# A nanobody against an archaeal TFIIB domain

The target is the transcription factor TFIIB cyclin-like domain-containing protein from an unclassified Thermoproteus.

Target sequence: MDAPGYILNTSIKVLESIDKRKIQGKNPRVVAGTIFYLVSNRYGLSYDKNNIAKRLNISKLSIRDTAVYLKKICKELR

Starting nanobody, numbered sequentially along the chain: DVQLVESGGGVVQPGGSLRLSCVASGYIVDFFAVGWYRQAPGKEREKVAHILPIDLIVYADSAKGRFTISRDESKNTVYLQMNSLRPEDTAAYYCRAFGLWDFRSYWGQGTLVTVSS

Folding the sequences together gives this model.
């Protein structure tokens, strides 16, 4: 399975397993962009936080902060 | 609530082409992952093609080189262009989207593709 295939499968697994109560109130675009950032970098596709932030109309700083938080609450992202 | 409505299925000869459409209706926000699955009679539903954030596109091996996924955000529509169709492509094709607003997956009801002489 190539890296894009792993990214798709892993991202879906994370979204299905993450505790929705622990991300309640967070901007869904920030959560999704951060999951994509973390998963893609794990599997060797290095996407720039600036590009992700621009495409999703979110701030780069929010991706960084949310990455720290999501790693605390989701084993699949560690 | 979001509904996904597929269209464009039909009967086609081997080597032919079809274009499937998936229109999101009702209240729509951004999707995380949107794409196509298929299920042939007696087989498990399988991934065909997906679009992820920043337009990362993922194809199943069986689709590479023959199928092209695209979307038109102004029409809330996702397309699957299927070329060089083979009898083994015969299946019900389903659109799936993962909604960012509620973190749920949504499925269409399917459109049937039959490839036979």
């Amino acid at each position: 399975m190539d890296a894009p295939g792993y990214i798709l499968n892993t991202s879906i697994k994370v979204l299905e397993s993450i505790d929705k109560r622990k991300i309640q109130g967070k901007n869904p675009r920030v959560v999704a962009g951060t999951i994509f950032y973390l998963v893609s970098n794990r599997y060797g596709l290095s996407y720039d936080k600036n590009n992700i932030a621009k495409r999703l109309n979110i701030s780069k700083l929010s991706i960084r902060d949310t990455a720290v938080y999501l790693k605390k609450i989701c084993k699949e992202l560690r | 609530d979001v509904q996904l409505v597929e269209s464009g299925g039909g009967v086609v000869q081997p080597g032919g082409s079809l274009r499937l459409s998936c229109v999101a209706s009702g209240y729509i926000v951004d999707f995380f992952a949107v794409g196509w699955y298929r299920q042939a009679p007696g087989k498990e539903r399988e991934k065909v093609a997906h679009i992820l954030p920043i337009d990362l596109i993922v194809y199943a091996d069986s689709a590479k080189g023959r199928f092209t996924i695209s979307r038109d955000e102004s029409k809330n529509t996702v397309y699957l262009q299927m070329n060089s169709l083979r009898p083994e492509d015969t299946a019900a094709y389903y659109c799936r989207a993962f909604g960012l607003w509620d973190f749920r997956s949504y499925w269409g009801q399917g459109t049937l593709v039959t490839v036979s002489s």

All structures and binding effects described here are predicted by computation, and none has been measured.

## CDR2 and the surface around target F36

The first mutant carries P53L+L56V, and its modelled binding holds about steady. Both changes lie in CDR2. Binder P53 rests on target F36, whereas leucine reaches target R29 and L56. At binder position 56, valine keeps F36 but exchanges target P4 and I7 for M1 and A3. The pose shifts: binder I57 gains backbone hydrogen bonds to M1 and A3, while binder I54 leaves target Y47 and R55. Gains and losses appear to cancel, and the starting design remains the incumbent, the best so far.

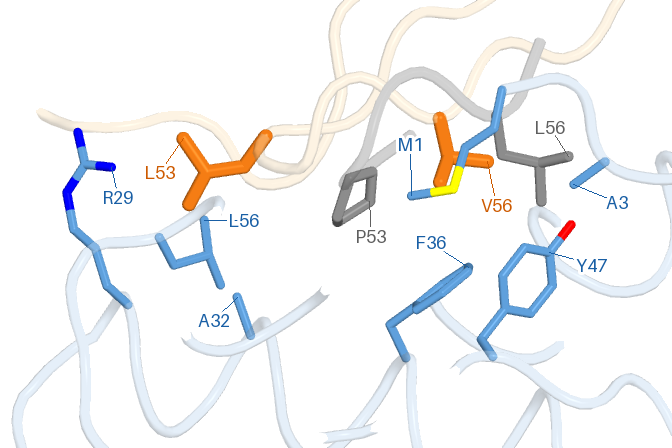
P53L+L56V near target M1, A3, R29, F36 and L56, with old side chains gray, new ones orange and target residues blue. Only one of the repeated predictions is pictured each time, with dashes for its possible hydrogen bonds; some don't hold up in repeat predictions, and the text doesn't count them.

I54W+F98L leaves the nanobody a weaker predicted binder. In the incumbent, I54 of CDR2 fits among target F36, Y47, I52 and R55, and F98 of CDR3 lies against target L15 and E16. Tryptophan may crowd the first site, and leucine may cover too little of the second. The mutant has no reliable placement on the target, so both explanations are inferences, and it is set aside.

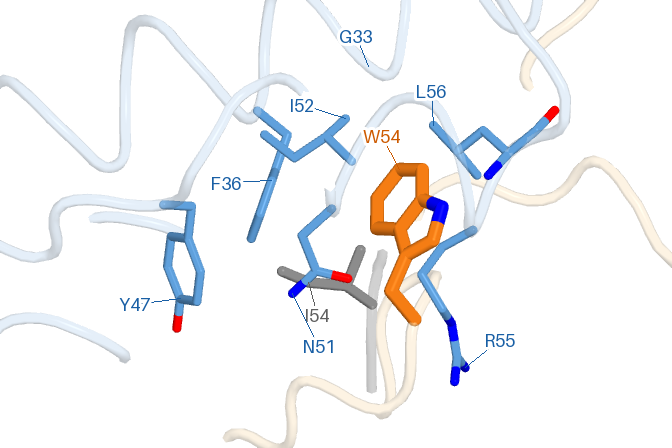
I54W, laid onto the earlier pose, among target F36, Y47, I52 and R55.

Against the incumbent, F32D+L56K likely loses heavily on binding. Binder F32, in CDR1, covers target S11, L15 and A32, while binder L56 meets P4, I7 and F36. Both changes bring charge to largely nonpolar surfaces, where it would probably give up water without finding a partner. No dependable complex emerges, and neither change is kept.

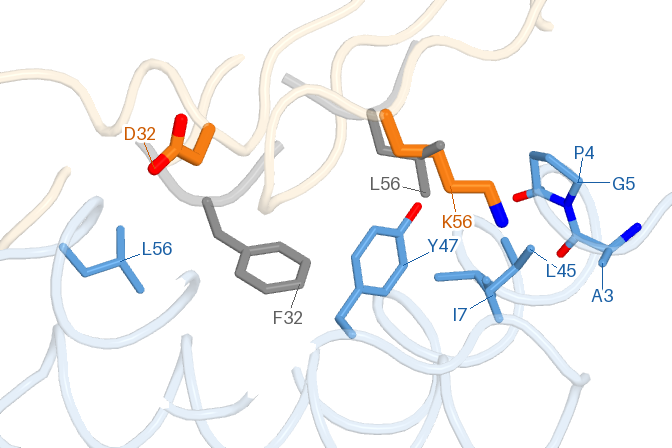
F32D+L56K, laid onto the earlier pose, with target P4, I7, Y47 and L56.

For the binder carrying F32L+L56Q, predicted association is strongly disfavored relative to the incumbent. Leucine is hydrophobic but lacks the broad ring that lies over target L15 and A32, and glutamine puts a polar amide beside target I7 and F36. The pose is uncertain and the pair is dropped. Avoiding charge at these positions is apparently not enough.

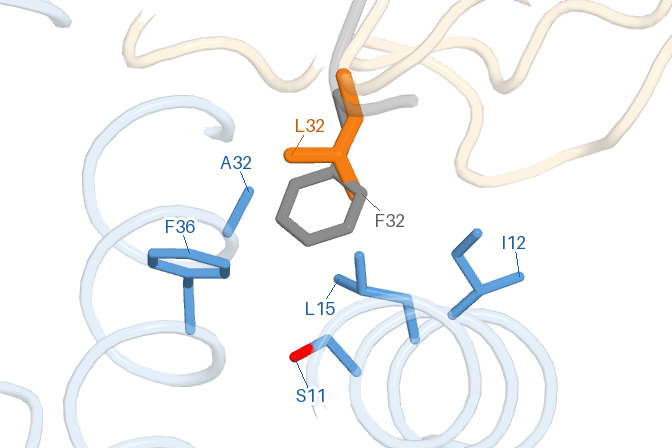
F32L beside target S11, L15, A32 and F36.

## The CDR3 face and the rim of the site

With F98M+F103L, binding drops, per the model. The incumbent's CDR3 rings both touch target L15, with F98 also meeting E16, and F103 meeting K20, I23 and V31. The replacements preserve nonpolar character but alter size and shape. Lost packing is a plausible cause, although no trustworthy pose shows which change matters. The incumbent stays.

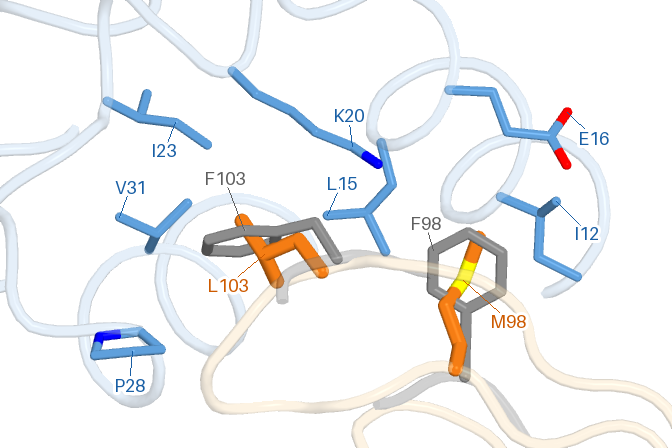
F98M+F103L near target L15, E16, K20, I23 and V31.

D30A+L100D makes for a much weaker binder in the prediction. Alanine removes the salt bridge from binder D30, in CDR1, to target R29. In CDR3, aspartate puts a carboxylate where L100 sits on target P28 and A32, whose side chains cannot hydrogen-bond to it. Either change could contribute, and the mutant, whose position on the target is unclear, is discarded.

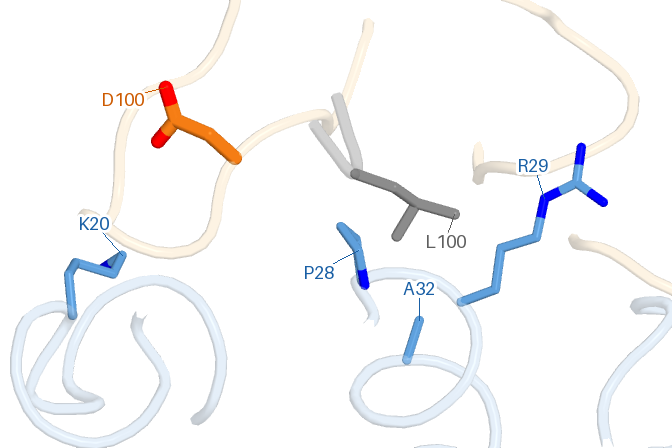
L100D, laid onto the earlier pose, near target K20, P28, R29 and A32.

L52Q+D55N+F103G likely falls far behind the incumbent on binding. Glutamine replaces a nonpolar contact with target L8, asparagine removes the charge that pairs with target R55, and glycine deletes the side chain facing target L15, K20, I23 and V31. With so much altered and no settled pose, the loss cannot be assigned to one position. None of the changes goes forward.

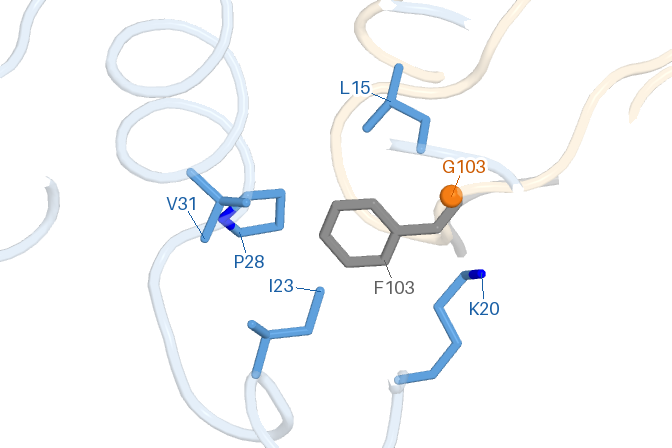
F103G, laid onto the earlier pose, facing target L15, K20, I23 and V31.

For D30S+H50K+L52I, computed association is much less favorable than the incumbent's. Binder H50 and L52, in CDR2, both lean on target L8. Lysine brings a charge to that leucine, and isoleucine moves a branch closer to the binder's backbone, so either might spoil the fit. Serine also gives up the ionic link to target R29. The model cannot place this mutant reliably, and it is rejected.

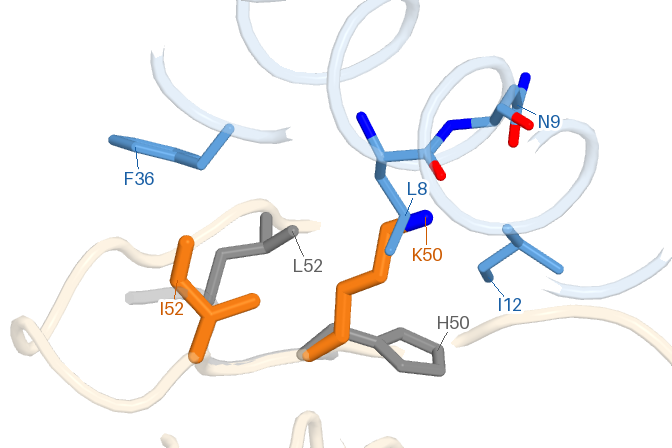
H50K+L52I, laid onto the earlier pose, around target L8, N9, I12 and F36.

With D30N+F98W, modelled binding stays about level. Asparagine turns the salt bridge to target R29 into a hydrogen bond, so a charge at binder position 30 seems dispensable in this combination. Tryptophan leaves target L15 for I12, stays against E16 and adds a hydrogen bond to it, something phenylalanine's ring cannot do. Elsewhere, packing on target I7 and A32 is lost, as is framework K47's packing on target L8. The trade looks even, and the incumbent is retained.

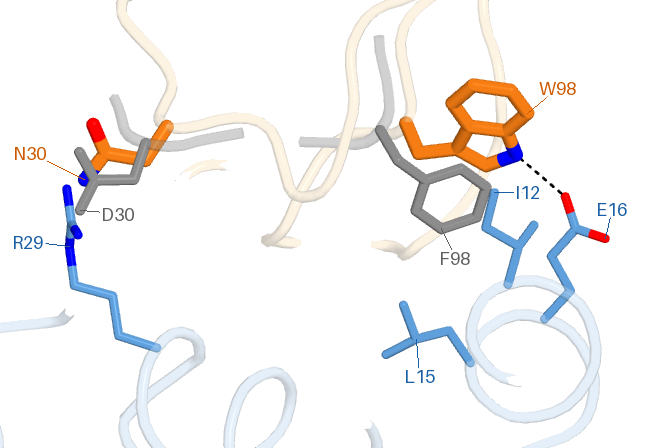
D30N+F98W with target I12, L15, E16 and R29.

## CDR1 against the target helices, and its neighbors

F32R+D55E leaves a far weaker predicted binder. Arginine places a long, charged side chain on the patch formed by target S11, L15 and A32. Glutamate keeps the negative charge facing target R55 but extends its reach. The arginine is the more drastic change and the likelier culprit, though no clear pose confirms this. Both are abandoned.

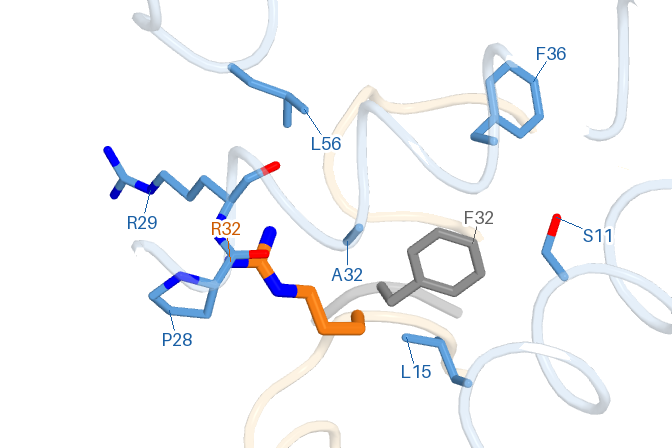
F32R beside target S11, L15, A32 and F36.

Against the incumbent, F32Y+L56I likely wins on binding. Tyrosine keeps the ring's contacts with target S11, L15 and A32, extends them to I35 and F36, and hydrogen-bonds to S11. A ring tipped with a hydroxyl suits a nonpolar patch that contains a serine.

Isoleucine at binder position 56 holds F36 and trades target P4 and I7 for M1 and Y47. Next door, binder I57 forms backbone hydrogen bonds with M1 and A3, and binder V58 reaches A3. Binder I54 loses Y47, and framework K64 loses its salt bridge to target D2. Similar backbone pairing accompanied no gain with P53L+L56V, which hints at a role for the tyrosine without isolating it. This mutant becomes the incumbent.

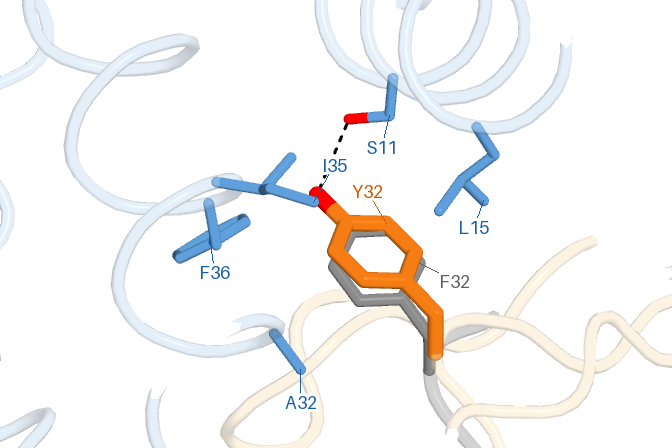
F32Y among target S11, L15, A32, I35 and F36.

For the binder carrying Y32R+I54F+F98I, association is predicted to be strongly disfavored. Arginine removes the ring and hydroxyl that fit beside target S11. Phenylalanine adds bulk where binder I54 meets target F36, I52 and R55, and isoleucine shrinks the side chain now covering target I12 and L15. Each could disturb packing, but the mutant's geometry is unresolved. The incumbent stands.

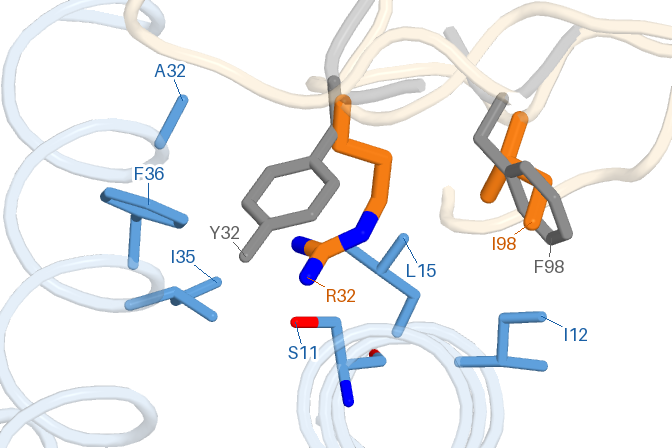
Y32R+F98I, laid onto the earlier pose, with target S11, I12, L15, A32 and F36.

With D55S+I56M, binding falls sharply, per the model. Serine cannot maintain the salt bridge to target R55. Methionine is nonpolar but longer and more flexible than isoleucine, and may sit poorly among target M1, F36 and Y47. Without a credible pose the two effects remain entangled, and the pair is not adopted.

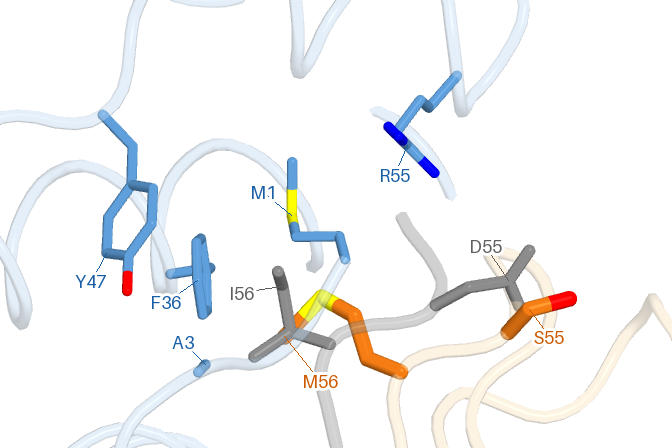
D55S+I56M near target M1, A3, F36, Y47 and R55.

Y32R+L100I yields a much weaker binder by computation. Arginine again displaces the aromatic contact with target L15, A32, I35 and F36, while isoleucine reshapes the side chain resting on target P28 and A32. No convincing pose is found, and the mutant is dropped. Every mutant with R32 has fared badly, so this result says little about L100I alone.

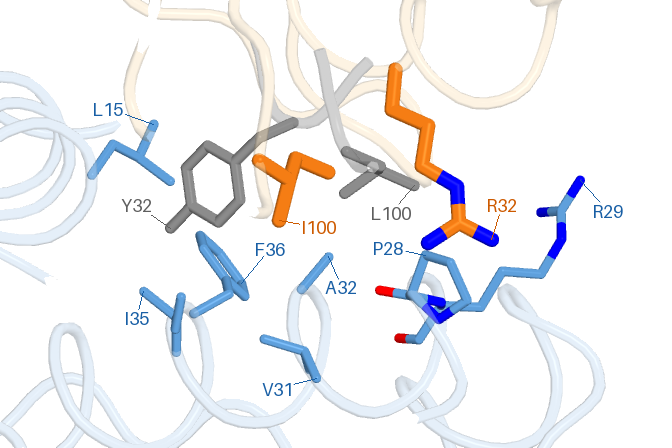
Y32R+L100I, laid onto the earlier pose, near target L15, P28, A32, I35 and F36.

## Around target K20, R29 and the N-terminus

Against the incumbent, V29E+I57L+F103Q likely wins on binding by a wide margin. Binder V29, in CDR1, has no lasting target contact, whereas glutamate lies against target P28 and forms a salt bridge with R29, which binder D30 relinquishes. Leucine at binder position 57 preserves the backbone bonds to target M1 and A3.

In CDR3, F103 lies against target L15, I18, K20, I23 and V31. Glutamine keeps only the packing on K20 but hydrogen-bonds to the backbone of I18, while binder W101 takes up I23. The ring is therefore replaceable, perhaps because an amide can bond to the backbone as leucine and glycine side chains cannot. Binder P53 gains target A32, but the links from binder D55 to target R55 and from framework K47 to target N9 disappear. These exchanges do not fully explain the size of the gain, and all three changes enter the incumbent together.

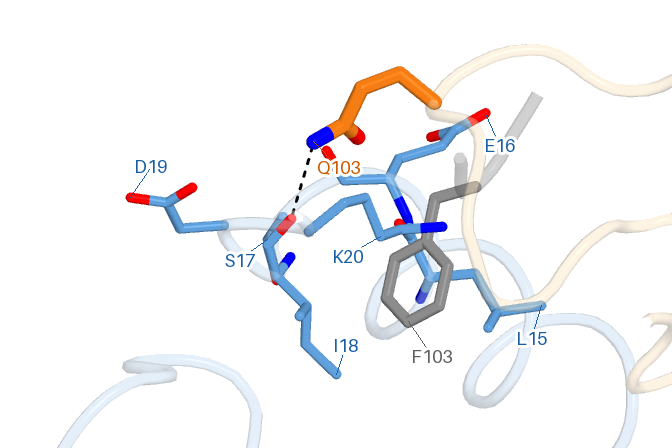
F103Q, with the old binder laid onto the new pose, beside target L15, E16, I18 and K20.

For V58N+L100M, modelled association is heavily disfavored relative to the incumbent. Asparagine puts a polar group where binder V58 contacts target A3 and L8. Methionine replaces a leucine that lies on target P28 and A32 and whose backbone bonds to K20. Poorer nonpolar fit at either site is plausible, but the pose is too uncertain to tell. Neither change is retained.

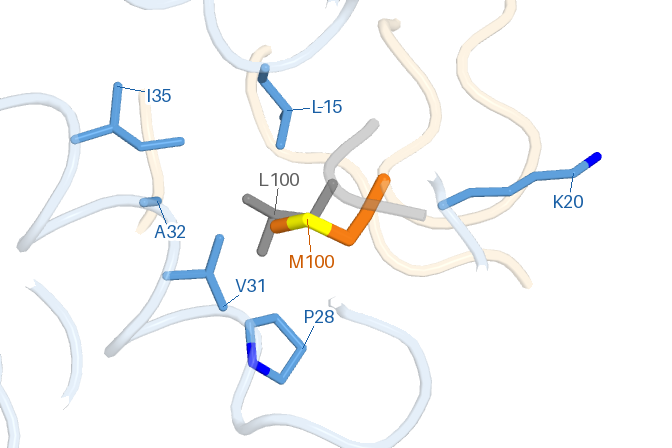
L100M near target K20, P28, V31 and A32.

With Y59R+D102E, binding rises, per the model. Binder Y59, in CDR2, only packs against target D2, whereas arginine forms a salt bridge with it. Glutamate at position 102 in CDR3 keeps the same backbone hydrogen bond to target K20, and binder L52 gains contact with target F36. The new charge pair is the most evident explanation, although it is not tested alone. Both changes are carried forward.

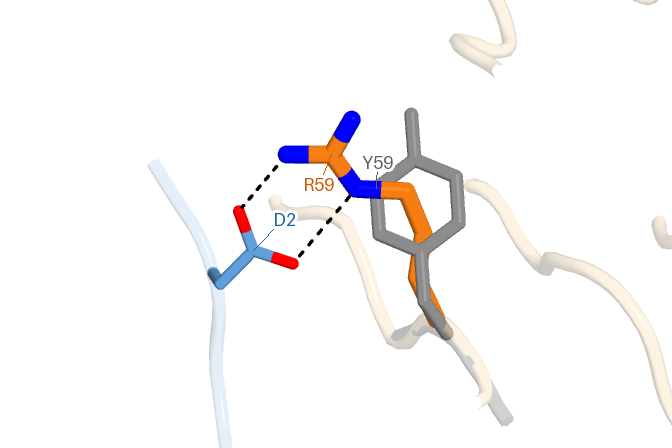
Y59R beside target D2.

## What the target asks of a binder

The best design overall combines V29E+F32Y+L56I+I57L+Y59R+D102E+F103Q. It is predicted to bind far better than the starting nanobody, and its interface is modelled with confidence.

Final sequence: DVQLVESGGGVVQPGGSLRLSCVASGYIEDFYAVGWYRQAPGKEREKVAHILPIDILVRADSAKGRFTISRDESKNTVYLQMNSLRPEDTAAYYCRAFGLWEQRSYWGQGTLVTVSS

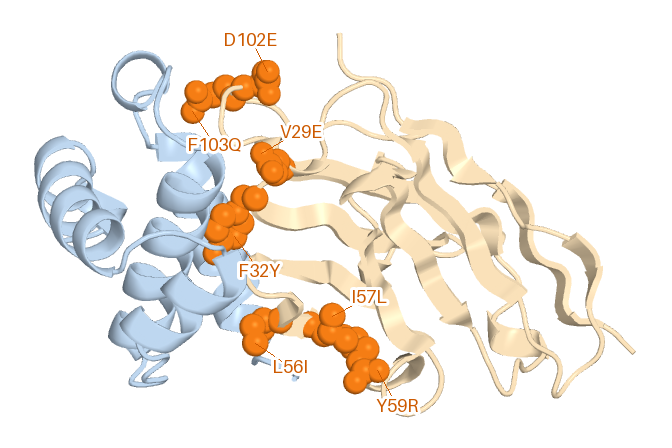
The whole final complex, with the target pale blue, the binder pale orange and the side chains that differ from the start as orange spheres.

The predictions favor a closely fitted nonpolar center. Binder position 32 appears to need an aromatic ring over target L15 and A32, preferably tyrosine, which also bonds to S11. Branched aliphatic residues suit positions 54 and 56 around target F36, position 58 by A3 and L8, and position 100 on P28 and A32. Position 98 does best with phenylalanine or tryptophan near target I12.

Around this center, the predictions favor complementary polar groups. Binder E29 and framework E73 pair with target R29, and binder R59 pairs with target D2. Q103 bonds to the target backbone, at E16 in the final model. The binder's own backbone also contributes, through position 57 to target M1 and A3, position 54 to R55, and CDR3 to K20.

The predictions argue against charged or amide side chains in the nonpolar center, against losing the ring at 32 or 98, and against aromatic bulk at 54. Mutants altering H50, L52, D55 or L100 also fare poorly, even though D55 ends without its salt bridge. Because every mutant combines changes, these preferences are inferred from patterns across the series.